# Design review: a nanobody against a MarR family regulator

Target, a MarR family winged helix-turn-helix transcriptional regulator from Alphaproteobacteria: MSAHQVLLDNIEATLKDAGVPRLSWYDALLEIDKADAEGIRPFELKERLLLPQYGMSRLLDRMEKAGFIDRQDVEDDGRGQVVRLTHKGRSIRQTMWPVYAEALTRLVEQRVTKDEATELARLLRKITGLKS

Starting nanobody (VHH): QVQLQESGGGLVQAGGSLRLSCAASRSEFEPLFMNWYRQPPGMQRELVATINAKGSTEYADSVKGRFTISRDRARNTVYLQMNSLKPEDTGVYYCNAAMFDSELDEIVDYWGQGTQVTVSS

Predicted starting complex, target first:
Amino acid sequence: MSAHQVLLDNIEATLKDAGVPRLSWYDALLEIDKADAEGIRPFELKERLLLPQYGMSRLLDRMEKAGFIDRQDVEDDGRGQVVRLTHKGRSIRQTMWPVYAEALTRLVEQRVTKDEATELARLLRKITGLKS
Amino acid sequence: QVQLQESGGGLVQAGGSLRLSCAASRSEFEPLFMNWYRQPPGMQRELVATINAKGSTEYADSVKGRFTISRDRARNTVYLQMNSLKPEDTGVYYCNAAMFDSELDEIVDYWGQGTQVTVSS
Repeated sequence: MSAHQVLLDNIEATLKDAGVPRLSWYDALLEIDKADAEGIRPFELKERLLLPQYGMSRLLDRMEKAGFIDRQDVEDDGRGQVVRLTHKGRSIRQTMWPVYAEALTRLVEQRVTKDEATELARLLRKITGLKS
Repeated sequence: QVQLQESGGGLVQAGGSLRLSCAASRSEFEPLFMNWYRQPPGMQRELVATINAKGSTEYADSVKGRFTISRDRARNTVYLQMNSLKPEDTGVYYCNAAMFDSELDEIVDYWGQGTQVTVSS
């Protein structure tokens, strides 16, 4: 069991207990939000996701049904669609942030000191090359 | 599982006010969104107002500035205060709660039965 898998599993359990969507939804919402008014194509979105996304089309369908995203047909380059975040999509992402942040804090603080958690986060960002 | 009951509808003259209520059937009820929809005569149901779990609100352009959605967590009740009512506000108003189902990995909607609002000229 890798360190990131242990963290992800525990965070997902906390999100489930809080009645909010899974991390895969949050990852997608965040990356779509970063694309702002210009939106993002599904191919580009898949390449930007932090978590492996199996069944991207199904996730986007569910998010659209929930009113979190809009899809618009665009033929500028023949790709077909651009995905944009709705106000409701921003709302759910903002609702999820404190639940996610609390889950991460609690999980890490149960096992390490704050100083150790800060150092671990620094090392993980260095190792994974996390984008800002 | 969750039952929503609207109340407060009725007949009102243009320029008047109504306050709709939507009570949830259970005491531990934390939806991601509570919504008010309306269905005007002969038209499709449309979103009127949204309040999220943090209390942030959004409104349709047609009601902005006249309608206010609010929530009383202690009573598991959401309200729609409707001021400066117009004949085009006439319709059946539905309460909706959006909740996440982890088994389905989907947002699931719960609907009330609706309450009639009629605004006469």

The site on the target includes a loop carrying Val20, Pro21 and Arg22, and a helical face running from His87 to Thr95. Target Lys16, Trp25, Arg62, Ala66 and Phe68 add to this mix of nonpolar and basic side chains. Numbering is sequential along each chain and follows no antibody scheme.

All structures and binding outcomes here come from a computational prediction, with nothing measured. Swaps are always in the binder, and each design is compared with the parent sequence, the best one so far.

## CDR1 and its neighbours across the site

The first design makes four swaps: Leu32Phe, Phe33Trp, Asn35Gln and Ala53Pro. In CDR1, Leu32 rests on target Val20, Pro21 and Ile92, and Phe33 on target Phe68, Lys88, Ser91 and Ile92. Asn35 and CDR2's Ala53 only graze target Lys88 and Thr95, respectively. The predicted effect is strongly negative. The binder shifts, leaving Phe32 without a steady partner and putting Trp33 on target Val20, Pro21 and Met96. The larger side chains may not fit the original arrangement.

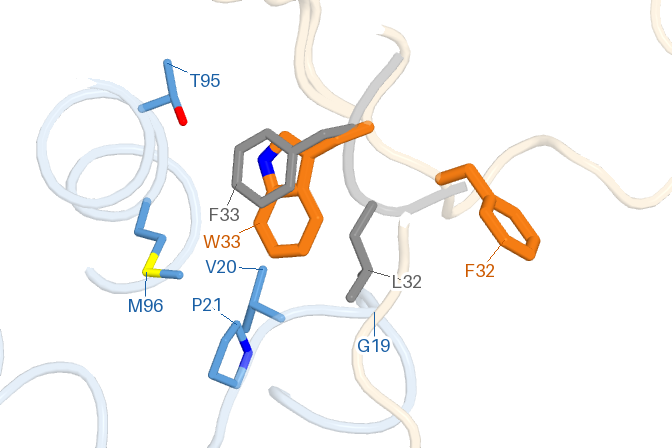
Phe33Trp and Leu32Phe near target Val20, Pro21 and Met96, with the old binder laid onto the new pose (old side chains gray, new ones orange, target residues blue). Here and below, any dashes link polar atoms that lie close in one sampled model; some don't hold up in repeat predictions, and the text doesn't count them.

Next come Phe33Glu, Lys54Thr, Ser102Trp and Asp105Trp. Beyond the Phe33 contacts, Lys54 touches target Thr95 and Ser102 touches target Lys16, while Asp105 hydrogen-bonds to target Trp25 and pairs with target Arg62. The calculation strongly disfavors the set and finds no reliable placement for the binder. Losing both aromatic packing and a salt bridge is a plausible cause.

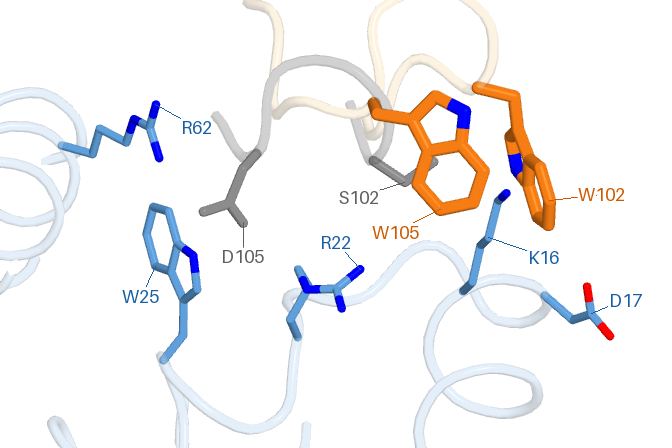
Asp105Trp and Ser102Trp near target Lys16, Arg22, Trp25 and Arg62, with the variant laid onto the earlier pose.

Leu32Ile, Asn35Arg, Asn52Tyr and Glu103Gly alter the leucine on the target loop, the Asn52 hydrogen bond to target Ser91, and glancing contacts with target Lys88 and Lys16. The predicted effect is large and negative. No convincing complex forms in the model, so the contacts cannot single out a cause.

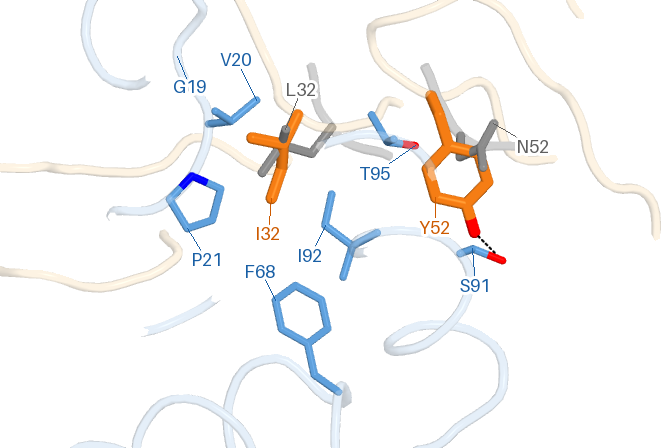
Leu32Ile and Asn52Tyr beside target Val20, Pro21, Ser91 and Ile92.

Phe33Val and Phe100Tyr change two rings, the first lying against target Phe68 and the helix, the second, in CDR3, against target Val20, Pro21, Arg22 and Trp25. The pair is disfavored by the calculation. Val33 reaches only target Ile92, and Tyr100 covers target Gly19 to Pro21. Binder Asn52 loses its hydrogen bond, although binder Asp109 gains a salt bridge to target Lys88. Reduced packing may outweigh that gain.

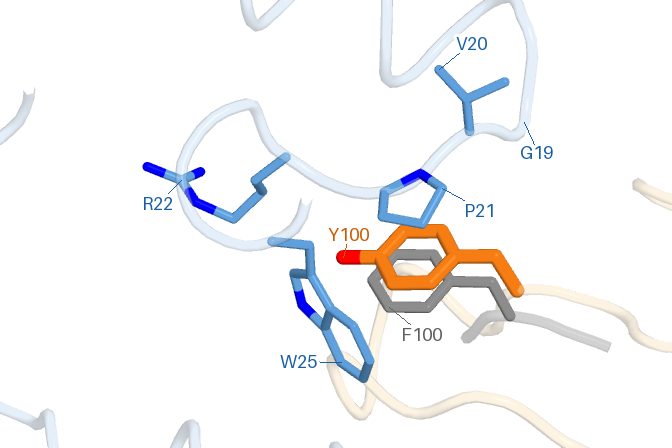
Phe100Tyr with target Gly19, Val20, Pro21, Arg22 and Trp25.

Leu32Phe, on its own, enlarges the side chain that meets target Val20, Pro21 and Ile92. Its predicted effect is strongly negative, and the binder's position becomes uncertain. Both residues are hydrophobic, so the likely problem is shape: a broad, rigid ring may not fit where leucine sits between loop and helix.

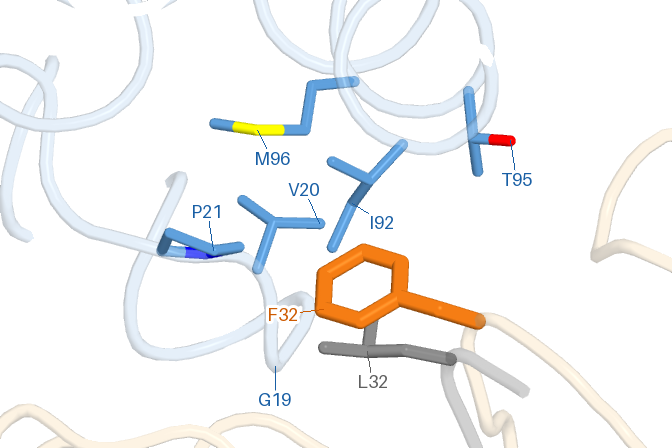
Leu32Phe among target Val20, Pro21, Ile92 and Met96.

Phe33Ala removes the ring that lies on target Phe68, Lys88, Ser91 and Ile92. The calculation heavily disfavors it. Ala33 makes no lasting contact, and gains elsewhere, including a hydrogen bond from binder Tyr37 to target Lys88, do not compensate. The ring appears to be an anchor, filling space that a methyl group cannot.

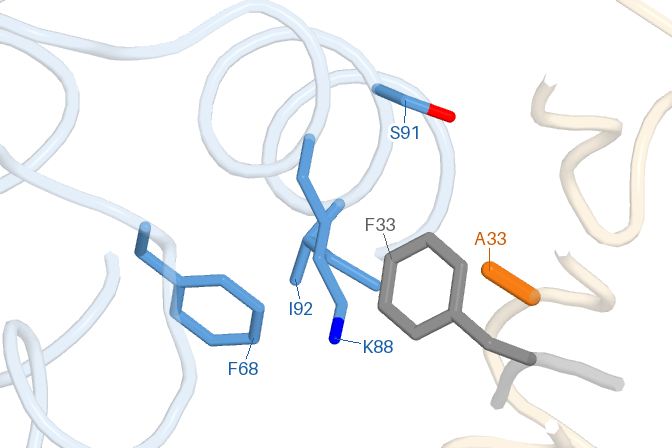
Phe33Ala facing target Phe68, Lys88, Ser91 and Ile92.

## CDR3, the basic patch and the adjoining contacts

Leu32Trp, Asn52Ser, Leu104Ser and Asp105Gln arrive together. On the target, the old residues respectively touch the loop and Ile92, bond to Ser91, brush Arg62, and engage both Trp25 and Arg62. The predicted effect is strongly negative, with no dependable binding geometry. Given the result for Leu32Phe, the still larger Trp32 is a suspect, though the lost charge at 105 may contribute.

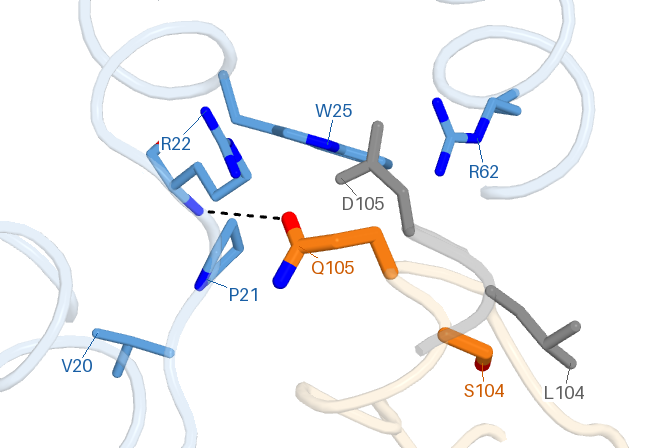
Asp105Gln and Leu104Ser near target Arg22, Trp25 and Arg62.

Ser102Asp puts an acid in place of the CDR3 serine that touches target Lys16. The predicted effect is positive, and the swap joins the parent sequence. Asp102 forms salt bridges with target Lys16 and Arg22 and a backbone hydrogen bond to that arginine, which binder Asp105 now also contacts. A longer polar side chain seems to engage this basic patch more fully.

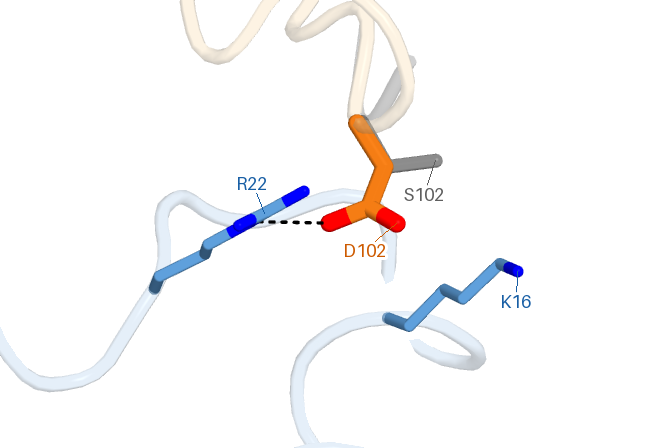
Ser102Asp with target Lys16 and Arg22.

Ser56Arg and Phe100Tyr change a CDR2 serine with no regular partner and the ring on the target's loop and Trp25. This design is disfavored by the calculation. Arg56 hydrogen-bonds to target Gln94 and Tyr100 keeps the old ring's contacts, but binder Asp102 loses its salt bridge to target Arg22. Added positive charge may suit this basic site poorly, although neither swap is isolated.

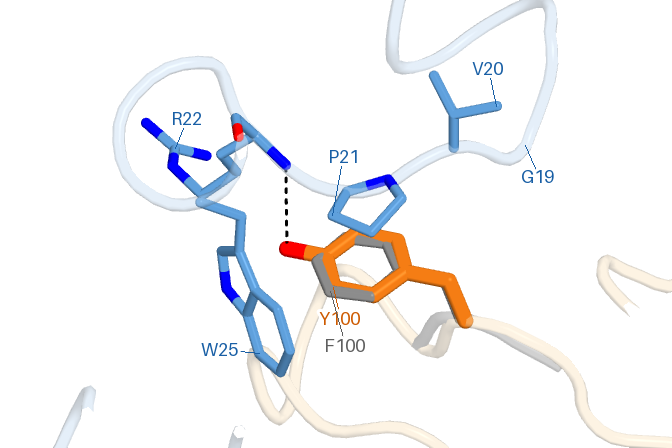
Phe100Tyr against target Val20, Pro21, Arg22 and Trp25.

Phe33Glu, Asn52Tyr, Phe100Leu and Glu106Val replace both interface phenylalanines, the partner of target Ser91 and an acid resting on target Arg62. The calculation strongly disfavors the combination and cannot settle where the binder sits. A carboxylate in the largely nonpolar space of Phe33 is one likely cost.

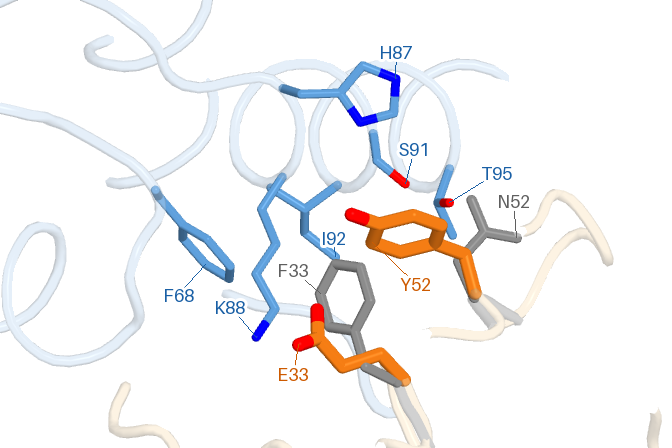
Phe33Glu and Asn52Tyr near target Phe68, Lys88, Ser91 and Ile92, with the variant laid onto the earlier pose.

Asp105Gly deletes a side chain that, in the parent sequence, forms salt bridges with target Arg22 and Arg62 and a hydrogen bond with target Trp25. The predicted effect is negative. Gly105 keeps only a backbone hydrogen bond to target Arg62, and binder Leu104 adds another. These apparently cannot replace a carboxylate serving three partners.

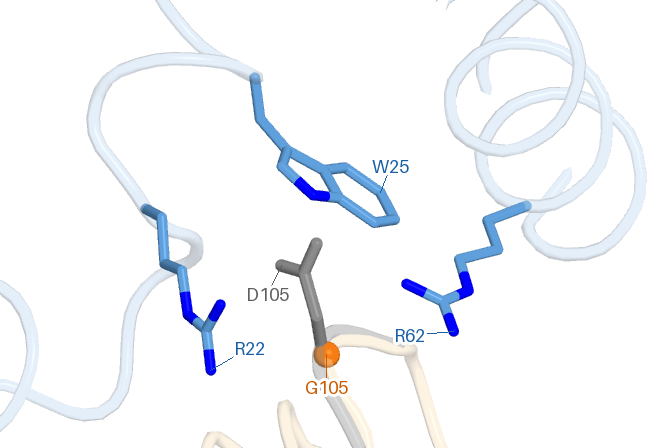
Asp105Gly beside target Arg22, Trp25 and Arg62.

## Around target Phe68 and the arginines

Phe33Tyr adds a hydroxyl to the ring now touching target Phe68, Lys88 and Ser91. The swap is disfavored by the calculation. Tyr33 keeps the first two contacts and trades target Ser91 for Ile92. That small rearrangement explains little, though the hydroxyl may be awkward to bury.

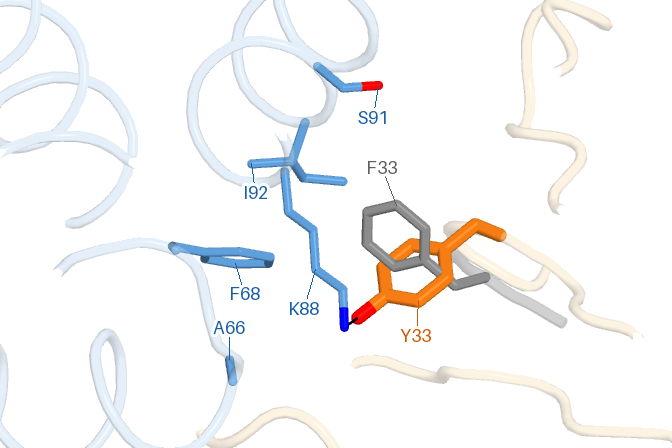
Phe33Tyr with target Ala66, Phe68, Lys88, Ser91 and Ile92.

Phe33Met and Asp105Gly exchange the same ring for a flexible chain and remove the acid that bridges the target's arginines. Here the predicted effect is strongly negative, and the model offers no trustworthy complex. Since Asp105Gly alone costs less, methionine probably substitutes poorly for the flat ring.

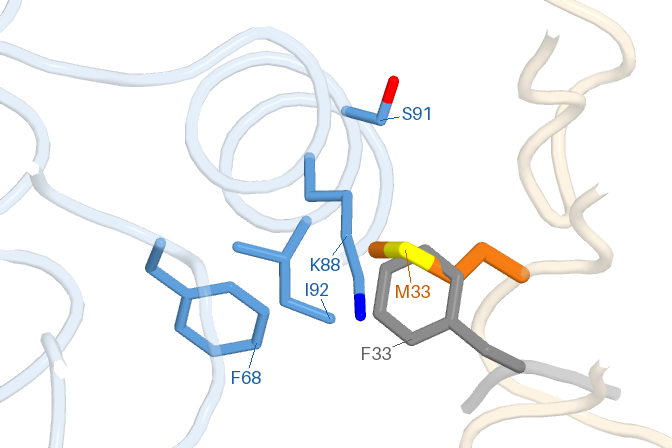
Phe33Met facing target Phe68, Lys88, Ser91 and Ile92.

Asp102Gln neutralizes the residue paired with target Lys16 and Arg22. The predicted effect is about neutral, and the parent sequence keeps Asp102. Gln102 still leans on target Lys16 and hydrogen-bonds to the backbone of target Val20, while binder Asp105 loses its backbone bond to target Arg62. Charge at 102 therefore looks dispensable if another polar contact takes its place.

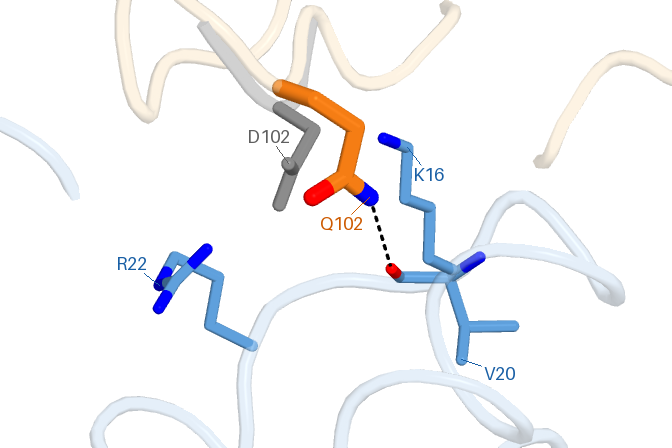
Asp102Gln near target Lys16, Val20 and Arg22.

Asn35Leu changes a residue that grazes target Lys88, while Asp105Gly again removes the partner of target Arg22, Trp25 and Arg62. The calculation strongly disfavors the pair, leaving the binding mode unresolved. The penalty exceeds that of Asp105Gly alone, suggesting that Asn35 matters more than its light contact implies.

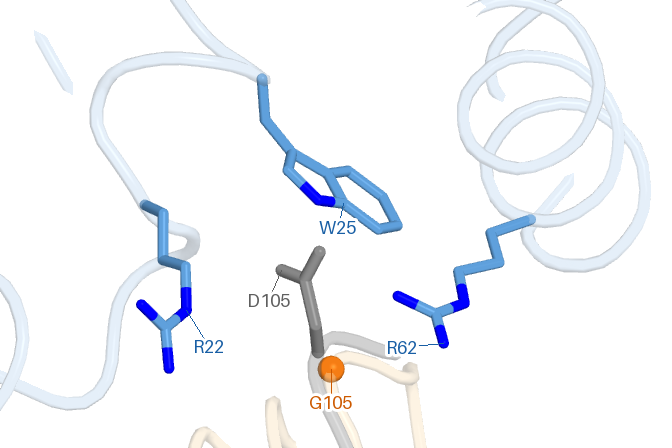
Asp105Gly with target Arg22, Trp25 and Arg62.

## The target's His87 helix and Val20 loop

Leu32Tyr, Glu58Gln, Phe100Val and Ile107Trp span all three CDRs. Leu32 and Phe100 cover the target loop, Glu58 hydrogen-bonds to target His87, and Ile107 sits against target Trp25, Ala66 and Phe68. The predicted effect is large and negative, and no clear docking emerges. Crowding at 32 or 107 and lost packing at 100 are all possible causes.

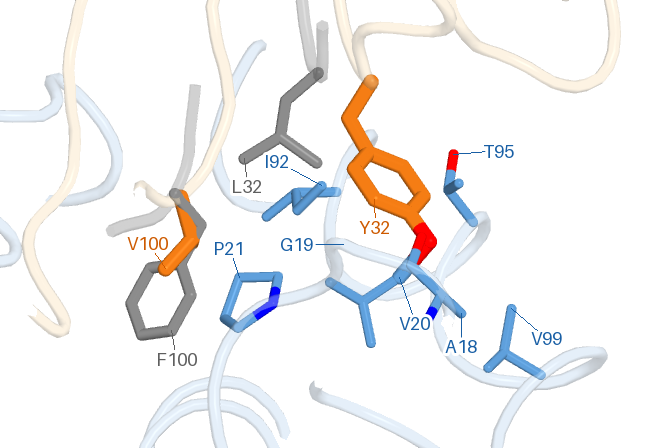
Leu32Tyr and Phe100Val around target Gly19, Val20, Pro21 and Ile92.

Asn52Asp and Glu58Tyr change the CDR2 residues that hydrogen-bond to target Ser91 and His87. The calculation favors this design, and both swaps are carried forward. Asp52 keeps the serine bond, Tyr58 lies against the histidine without a hydrogen bond, and binder Asn35 gains one to target Lys88. Binder Leu32, Lys54 and Asp105 each lose a contact. Aromatic packing at 58 or an acid near the basic helix face may help, but their shares are unknown.

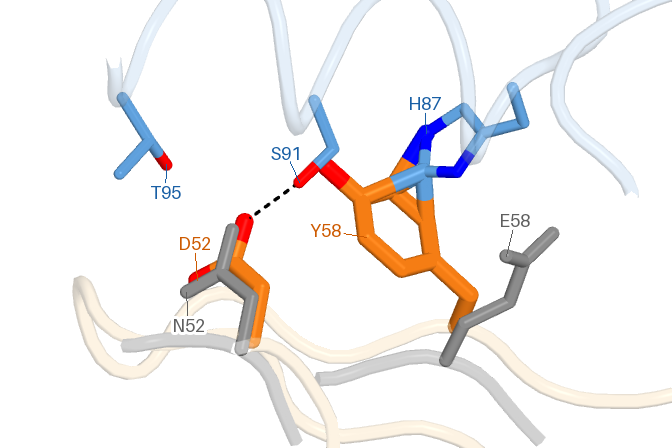
Asn52Asp and Glu58Tyr along target His87, Ser91 and Thr95.

Another design combines Phe29His, Ala53Met, Phe100Tyr and Ile107Val. Phe29 has no stable contact and Ala53 just reaches target Thr95. Phe100 covers the target's loop and Trp25, and Ile107 meets target Trp25, Ala66 and Phe68. The predicted effect is positive, so all four enter the parent sequence.

His29 touches target Asp17 and Gly19, hydrogen-bonding to the aspartate's backbone, and Met53 spans target Val20 and Thr95. Tyr100 trades target Arg22 for Gly19, while Val107 keeps its predecessor's partners. Binder Leu32 and Lys54 recover their contacts, though Asp105 loses its salt bridge to target Arg22. The wider footprint at 29 and 53 is a plausible source of the gain, but no swap is isolated, and Tyr100 also appears in two disfavored designs.

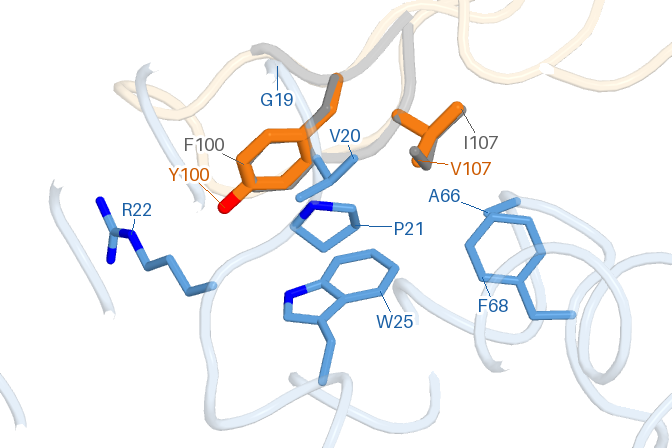
Phe100Tyr and Ile107Val with target Val20, Pro21, Trp25, Ala66 and Phe68.

## The whole interface

The best design overall is strongly favored over the start by the calculation, and its interface is predicted with confidence. It carries Phe29His, Asn52Asp, Ala53Met, Glu58Tyr, Phe100Tyr, Ser102Asp and Ile107Val.

Its sequence: QVQLQESGGGLVQAGGSLRLSCAASRSEHEPLFMNWYRQPPGMQRELVATIDMKGSTYYADSVKGRFTISRDRARNTVYLQMNSLKPEDTGVYYCNAAMYDDELDEVVDYWGQGTQVTVSS

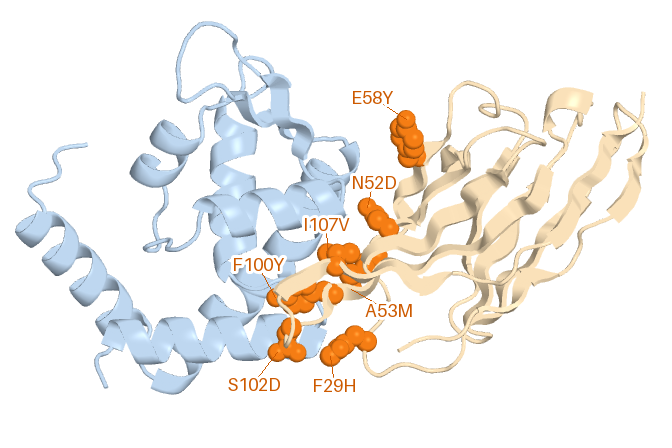
The whole final complex, with the target pale blue, the binder pale orange and side chains that differ from the start as orange spheres.

The predictions favor a binder whose nonpolar core is closely matched in shape, with Leu32 between the target's loop and helix and Phe33 against target Phe68 and Lys88. The favored designs also keep an aromatic ring at binder position 100 and a branched aliphatic residue at 107, both beside target Trp25.

Around that core, they favor polar partners for the target's basic residues: Asp105 for target Arg62, aspartate or glutamine at 102 for target Lys16, and probably Asn35 for target Lys88. Binder Asp52 and Tyr58 are supported as a pair on the helix, while His29 and Met53 extend the modelled interface but are supported only as part of a group.

The clearest things to avoid, by the predictions, are a ring at binder position 32, any of the tested replacements for Phe33, and removal of the Asp105 side chain. Other swaps seen only in disfavored combinations remain open questions.